Editing a minibinder against a Thermoanaerobacterium dehydratase subunit

Target, the dehydratase medium subunit from Thermoanaerobacterium: MDNEIPSIVIASNGCNDRILREIKAGIEEEGLPYKVYIDSNKFNRIPYNTALISKFGIGVFANKDNLTLYYSKMPNKKPVFDISITDSDYQVARNFGTNAARLYKGLPFKLLQRNNAKSEEQDKNGVLENIVREIAAKYKSSI

Starting binder, 64 residues in three helices: MLTEELLEIIEDFIELYKDEPKTAKQIGKGQIQQLKQNRSEEERELIQKVYDEVIELVEKLLNQ

Folding the sequences together gives this model.
Amino acid sequence: MDNEIPSIVIASNGCNDRILREIKAGIEEEGLPYKVYIDSNKFNRIPYNTALISKFGIGVFANKDNLTLYYSKMPNKKPVFDISITDSDYQVARNFGTNAARLYKGLPFKLLQRNNAKSEEQDKNGVLENIVREIAAKYKSSI
Amino acid sequence: MLTEELLEIIEDFIELYKDEPKTAKQIGKGQIQQLKQNRSEEERELIQKVYDEVIELVEKLLNQ
């Protein structure tokens, strides 16, 4: 890895060593350079700075139980992906690194961990359709 | 919660699409796939339908 070339920026704050290795491997498999910072105060306080420092605009923040992917042009500094992990989620970590690289390449993302909220059908079709109408109305009026 | 998450994805898409339409579509597709995990078949179909309809509308309105 060469510090003089544009790179994806990875910051680790207590991330399991094997998980971090898998993230790096995912990026390497996609053929992109990356740079790793360990226990950096700058990134620990504001993880979005990983994306701001990266010349690709792509940052990864990894701690003990969470992985976050940032893109410098996301509105309001929101992450592209923000997932919970355990120390045994090697394939998810590998896919996360792959997705950081695929963000640069414009390629479809791989699926990440699927342990989300319980599967409950609370929304009626009318509620979601109303959301679509509200957004459409806002955009039409602002043209 | 589902409504809020979908709305946030859509709003972020709209904001990013103005400057980077291909990246906005890439990210939105990925975020929708993550949102659909651990959902019933009916919820997954509804999420995809709403997203597709919104994207079509947004592209029409912003590509004037």
């Amino acid at each position: 890895m060469d510090n003089e070339i544009p790179s994806i920026v990875i910051a680790s704050n207590g991330c399991n060593d094997r998980i971090l290795r898998e993230i790096k491997a995912g990026i390497e498999e996609e053929g992109l350079p990356y740079k790793v910072y360990i226990d950096s105060n700058k990134f620990n306080r504001i993880p979005y700075n990983t994306a701001l420092i990266s010349k690709f605009g792509i940052g990864v923040f990894a701690n003990k139980d969470n992985l976050t992917l940032y893109y410098s042009k996301m509105p309001n500094k929101k992450p592209v992906f923000d997932i919970s992990i355990t120390d045994s989620d090697y394939q998810v970590a590998r896919n996360f690194g792959t997705n950081a690289a695929r963000l640069y390449k414009g390629l479809p993302f791989k699926l990440l961990q699927r342990n989300n909220a319980k599967s409950e059908e609370q929304d009626k079709n009318g509620v979601l359709e109303n959301i679509v109408r509200e957004i459409a109305a806002k955009y039409k009026s602002s043209i | 919660m589902l409504t809020e998450e979908l709305l946030e994805i859509i709003e972020d898409f709209i904001e990013l699409y103005k400057d980077e339409p291909k990246t906005a579509k890439q990210i939105g597709k990925g975020q929708i796939q993550q949102l659909k995990q651990n959902r019933s078949e009916e919820e997954r179909e509804l999420i995809q339908k709403v997203y597709d309809e919104v994207i079509e509308l947004v592209e029409k309105l912003l590509n004037q």

The site has two parts. Binder helices 1 and 3 lie against a target helix bearing the hydrophobic Leu128, Ile131, Val132, Ile135 and Tyr139. Binder helices 1 and 2 meet target strands and loops, roughly Tyr71 to Ile83 and Arg102 to Arg114, which offer lysines, nonpolar side chains and exposed backbone. Every structure here, and every gain, loss or lack of change, is estimated by computation rather than measured. Each candidate is made from the template, the best design so far, and compared with it.

The first candidate, Glu8Ser with Glu43Gln and Leu61Glu, is predicted to bind better. Ser8 hydrogen-bonds to target Lys78, which Glu8 only grazed. Gln43 hydrogen-bonds to the backbone of target Glu121, perhaps also relieving repulsion between two acids. Glu61 keeps the leucine's contact with target Ile143 but leaves Tyr139. The new bonds may explain the gain, and all three edits enter the template.

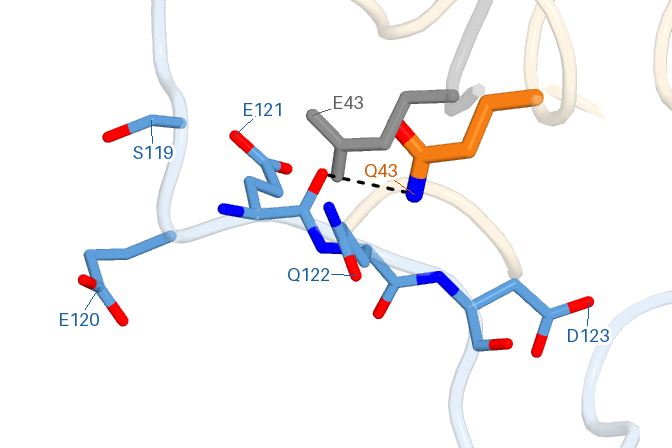
Glu43Gln beside target Ser119 to Asp123, with the old side chain gray, the new one orange and target residues blue. Only one of the repeated predictions is pictured each time, with dashes for its possible hydrogen bonds; some don't hold up in repeat predictions, and the text doesn't count them.

With Thr3Ile, Gln37Lys and Ile47Pro, predicted binding is far worse. Position 3 shifts from target Val127 and Ile131 to Ile131 and Ile135, while position 37 loosens its hold on target Leu111 and Gln113. Position 47 has no stable target contact either way, but proline may disrupt helix 3.

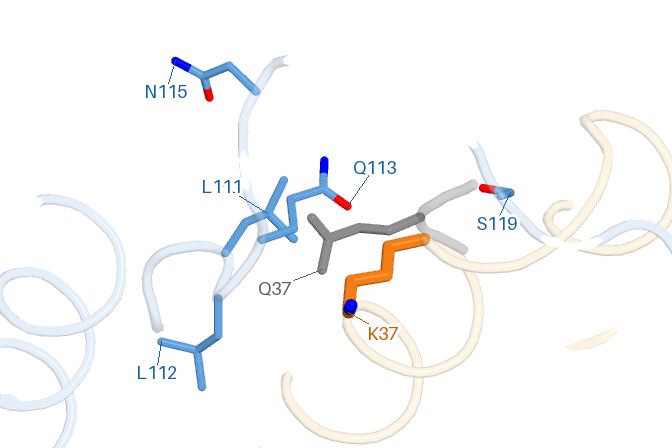
Gln37Lys near target Leu111, Leu112 and Gln113.

Ile14Asn with Asn38Arg is predicted to bind far worse. Asn14 loses the isoleucine's contact with target Tyr139, and Arg38 gives up target Asn115 to merely brush Asn116. Depriving the tyrosine ring of a nonpolar partner is a plausible cause, though neither edit is tried alone.

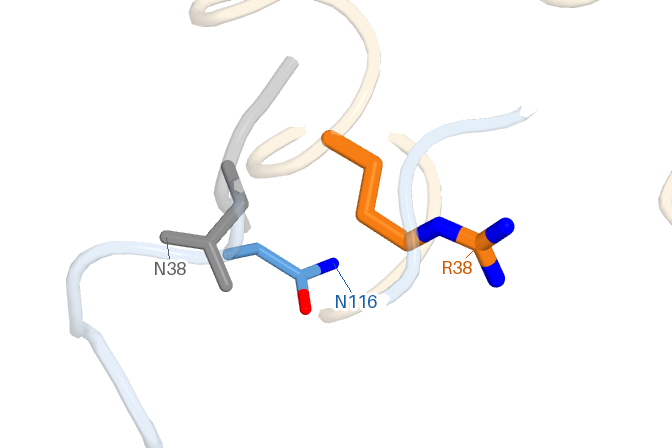
Asn38Arg near target Asn116, with the old binder laid onto the new pose.

A candidate carrying Glu20Phe, Ile27Arg and Gln34Lys is predicted to bind far worse. It cannot be placed reliably on the target, so its contacts are unknown. In the template, Glu20 hydrogen-bonds to target Tyr71 and pairs with Lys73, Ile27 nestles among target Met74, Val80, Leu103 and Phe109, and Gln34 bonds to the backbone of target Leu112. Burying arginine in that nonpolar pocket is probably costly.

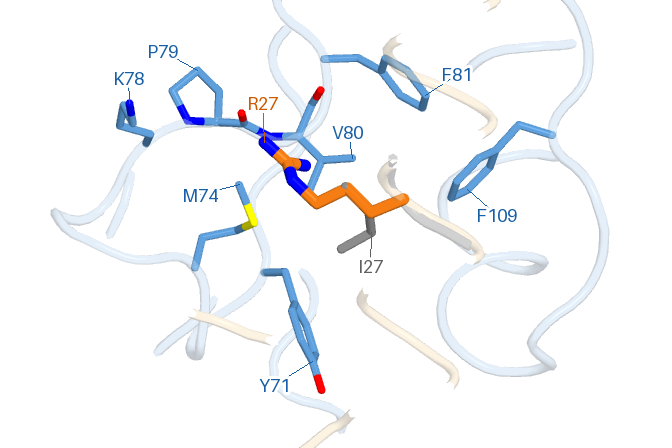
Ile27Arg laid onto the earlier pose, among target Met74, Val80, Phe81 and Phe109.

Glu11Phe, Glu15Arg and Glu61Phe together make predicted binding far worse. The binder sits differently: position 15 moves from target Pro75 to Val80 and Phe81, and position 61 from target Ile143 to Val127. Phe11 loses the glutamate's faint contact with target Tyr139. The rearrangement cannot be traced to any one edit.

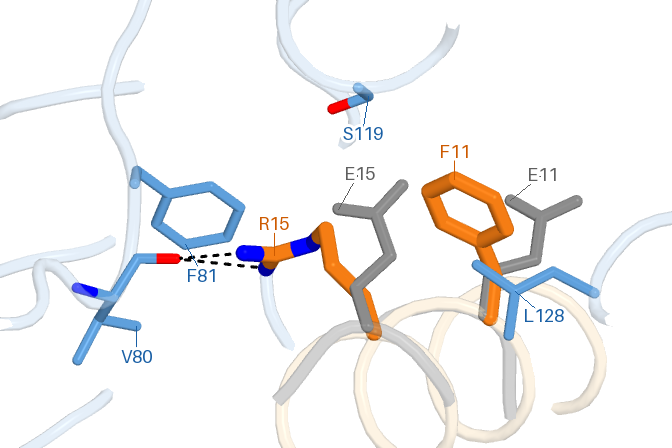
Glu15Arg and Glu11Phe with target Val80, Phe81, Ser119 and Leu128, the old binder laid onto the new pose.

The combination of Leu16Tyr, Gln43Met and Glu61Asp is predicted to bind worse. Tyr16 spreads beyond target Lys73 onto Tyr71, Met74 and Pro75, while binder Asp12 and Glu20 lose packing there, which suggests crowding. Met43 trades the hydrogen bond with target Glu121 for contact with Lys124, and Asp61 meets target Tyr139 instead of Ile143.

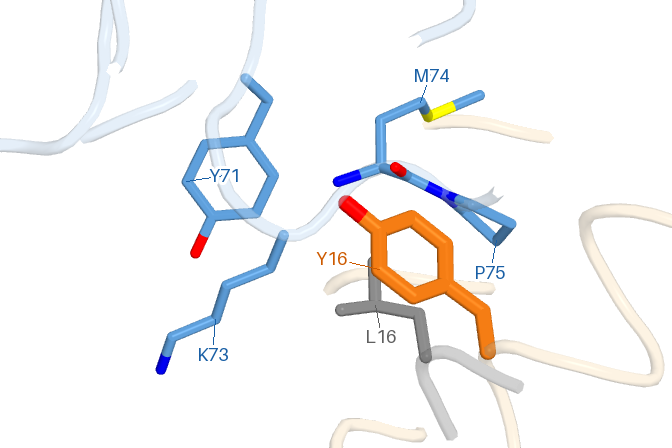
Leu16Tyr with target Tyr71, Lys73, Met74 and Pro75.

Ile14Met and Glu15Val leave predicted binding about the same. The positions still rest against target Tyr139 and Pro75 respectively, so the charge at 15 seems dispensable. The template is unchanged.

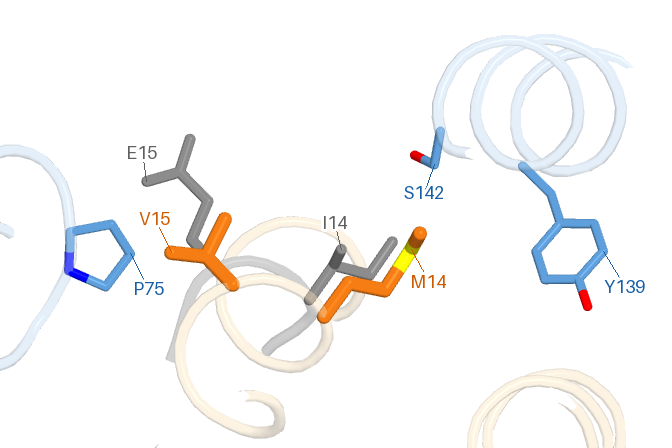
Ile14Met and Glu15Val with target Pro75, Tyr139 and Ser142.

Given Leu2Phe, Asp12Leu and Glu15Arg, the design is predicted to bind worse. Phe2 and Arg15 keep their positions' contacts with target Leu128 and Pro75. Leu12 fits where aspartate did but cannot form its salt bridge with target Lys78, and binder Ser8 loses its bond to that lysine too. Leaving the charge without these partners may be the cost.

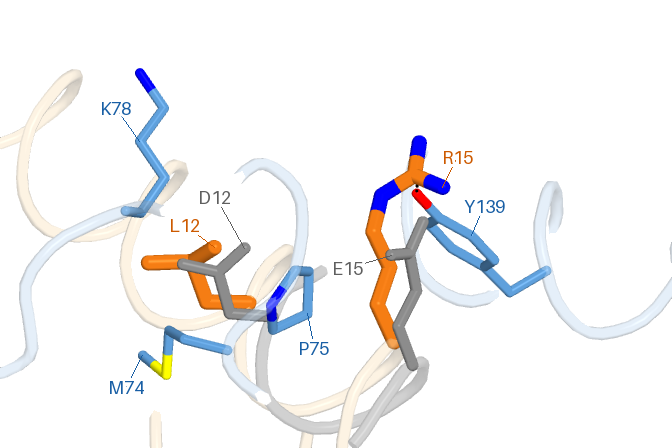
Asp12Leu and Glu15Arg near target Met74, Pro75 and Lys78.

Met1Ser with Ile10Leu is predicted to bind better. Ser1 lightly touches target Glu121, where methionine had no lasting contact, and binder Leu2 gains target Asp123. Leu10 lies against target Ile135 as isoleucine did. The contacts explain little, although leucine's stronger preference for helices could help. Both edits join the template.

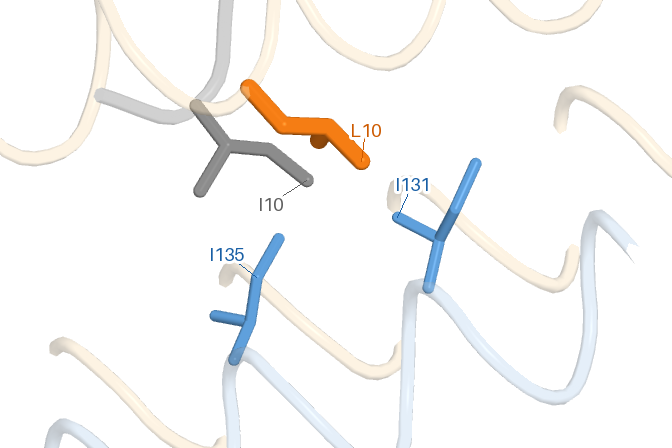
Ile10Leu beside target Ile131 and Ile135.

Predicted binding holds about level with Gln43Asn and Leu62Phe. Position 43, by now only grazing target Glu121 and Asp123, grazes Lys124 instead. Phe62 loses the leucine's contact with target Tyr139, apparently at little cost. Neither edit is kept.

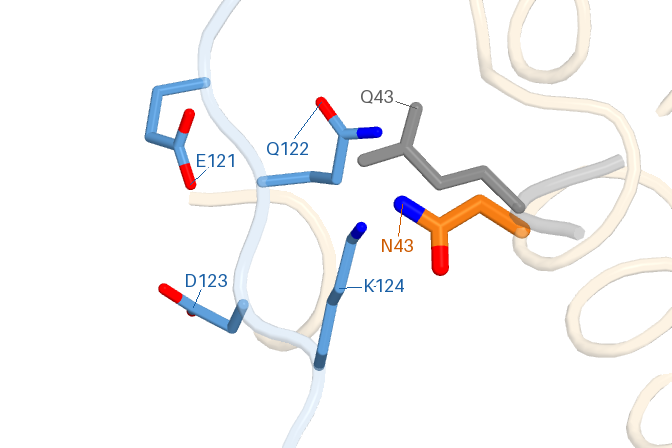
Gln43Asn beside target Glu121 to Lys124.

The candidate with Thr3Ala, Gln33Glu and Gln43Asn is predicted to bind about as well as the template, which stays. Ala3 loses the hydrogen bond to target Asp123 and only skims Val127 and Ile131. Position 33 remains at the fringe of target Leu111, and Asn43 gains a possibly compensating hydrogen bond to target Glu120.

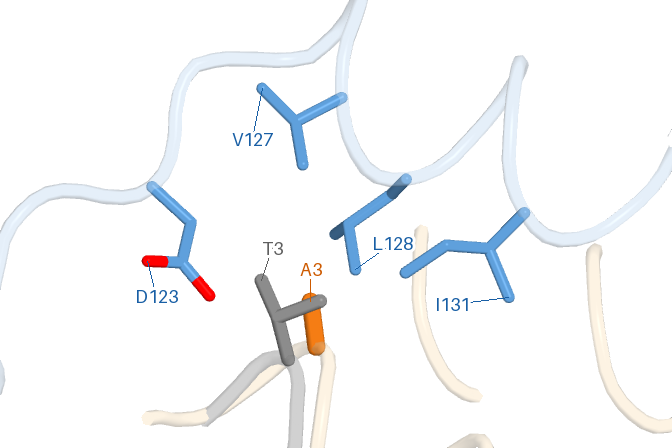
Thr3Ala with target Asp123, Val127, Leu128 and Ile131.

Ile14Ala and Val54Ile make no clear difference to predicted binding and are set aside. Even alanine reaches target Tyr139, while Ile54 settles against target Val132, which valine scarcely reached.

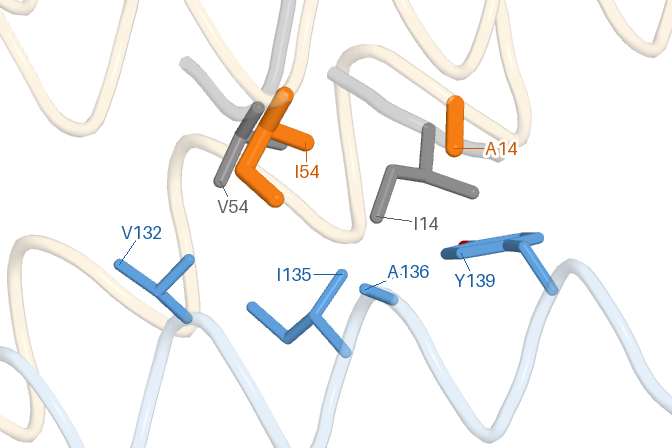
Val54Ile and Ile14Ala with target Val132, Ile135, Ala136 and Tyr139.

With Ile14Val and Leu46Gln, the design is predicted to bind much as before, and the template stands. Val14 retains target Tyr139, and Gln46 retains target Leu128 but not Asn125. Elsewhere, binder Glu11 gains a salt bridge to target Lys138, while binder Glu61 leaves target Ile143.

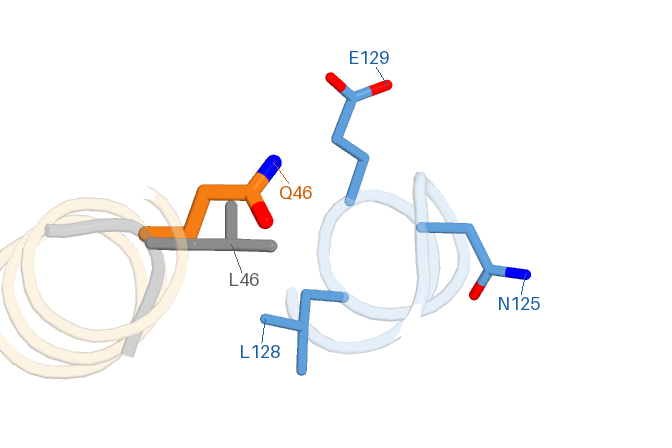
Leu46Gln near target Asn125, Leu128 and Glu129.

Gln37Leu with Val50Asp is about neutral for predicted binding and is not carried forward. Leu37 touches target Leu111 and Gln113 but loses the glutamine's hydrogen bonds to the target backbone at Leu112 and Arg114. Asp50 keeps target Val132 and adds Ile131. The bridge from binder Glu11 to target Lys138 reappears, so gains may offset losses.

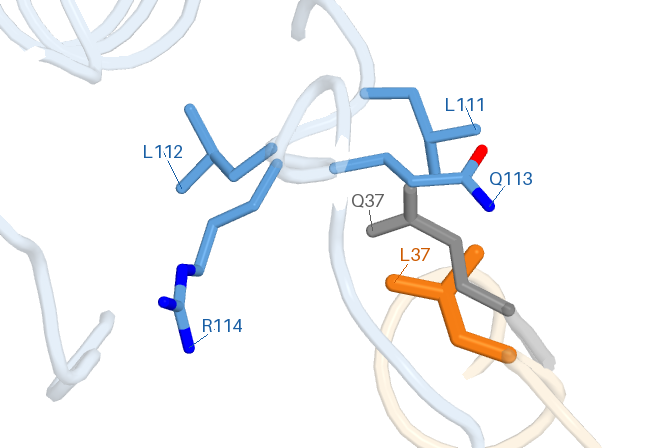
Gln37Leu beside target Leu111 to Arg114.

Leu10Phe, Gln31Met and Gln34Glu give a candidate predicted to bind worse. Phe10 still meets target Ile135, and Glu34 preserves the contacts with target Phe81 and Leu112, hydrogen bond included. Met31 touches target Val80 but cannot donate the glutamine's hydrogen bond to its backbone. That loss may matter, as may binder Ile27 slipping off target Phe109.

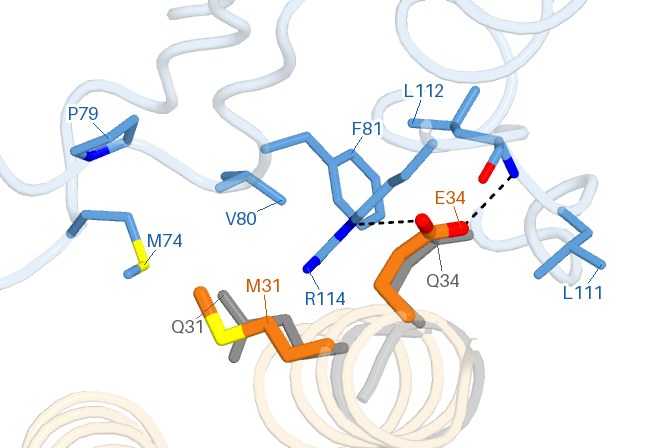
Gln34Glu and Gln31Met with target Val80, Phe81 and Leu112.

After Ser1Asn, Ser8Glu and Ile14Trp, predicted binding is worse. Position 1 still only brushes target Glu121, while restoring Glu8 removes the hydrogen bond to target Lys78. Trp14 stays on target Tyr139 but may be too bulky. Either the lost bond or the larger side chain could be responsible.

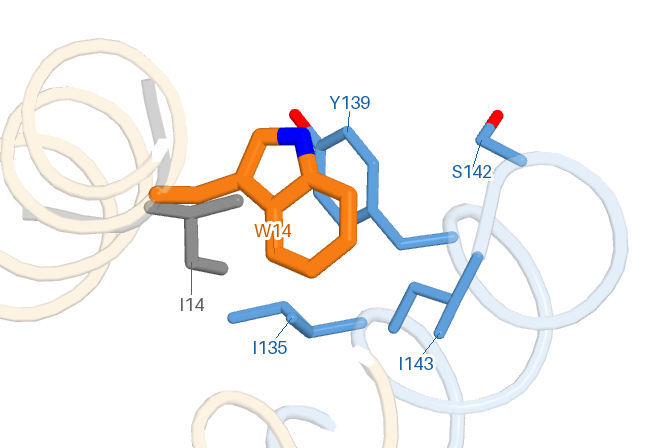
Ile14Trp with target Ile135, Tyr139, Ser142 and Ile143.

The best design overall carries Met1Ser, Glu8Ser, Ile10Leu, Glu43Gln and Leu61Glu. It is predicted to bind better than the start, with a confidently modelled interface.

Its sequence: SLTEELLSILEDFIELYKDEPKTAKQIGKGQIQQLKQNRSEEQRELIQKVYDEVIELVEKELNQ

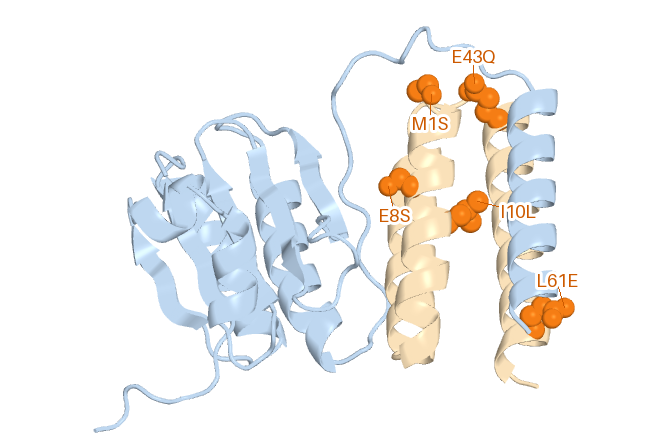
The final complex, target pale blue and binder pale orange, with side chains that differ from the start as orange spheres.

Because the edits come in groups, preferences at single positions are inferences. The predictions favor nonpolar binder side chains on the target's hydrophobic surfaces: Ile27 in the pocket around target Val80, Leu7 and Leu10 against target Ile135, and a small or medium one at position 14 against target Tyr139. Around these they favor polar partners: binder Ser8 and Asp12 for target Lys78, binder Glu20 for target Tyr71 and Lys73, and binder glutamines 26, 31 and 34 for exposed target backbone. Binder positions 46, 50, 54 and 62 appear more tolerant.

The predictions argue against proline within helix 3, a charge at binder position 27, asparagine or tryptophan at 14, a bulky ring at 16, and edits that strip the target's Lys73, Lys78 or Val80 backbone of polar partners.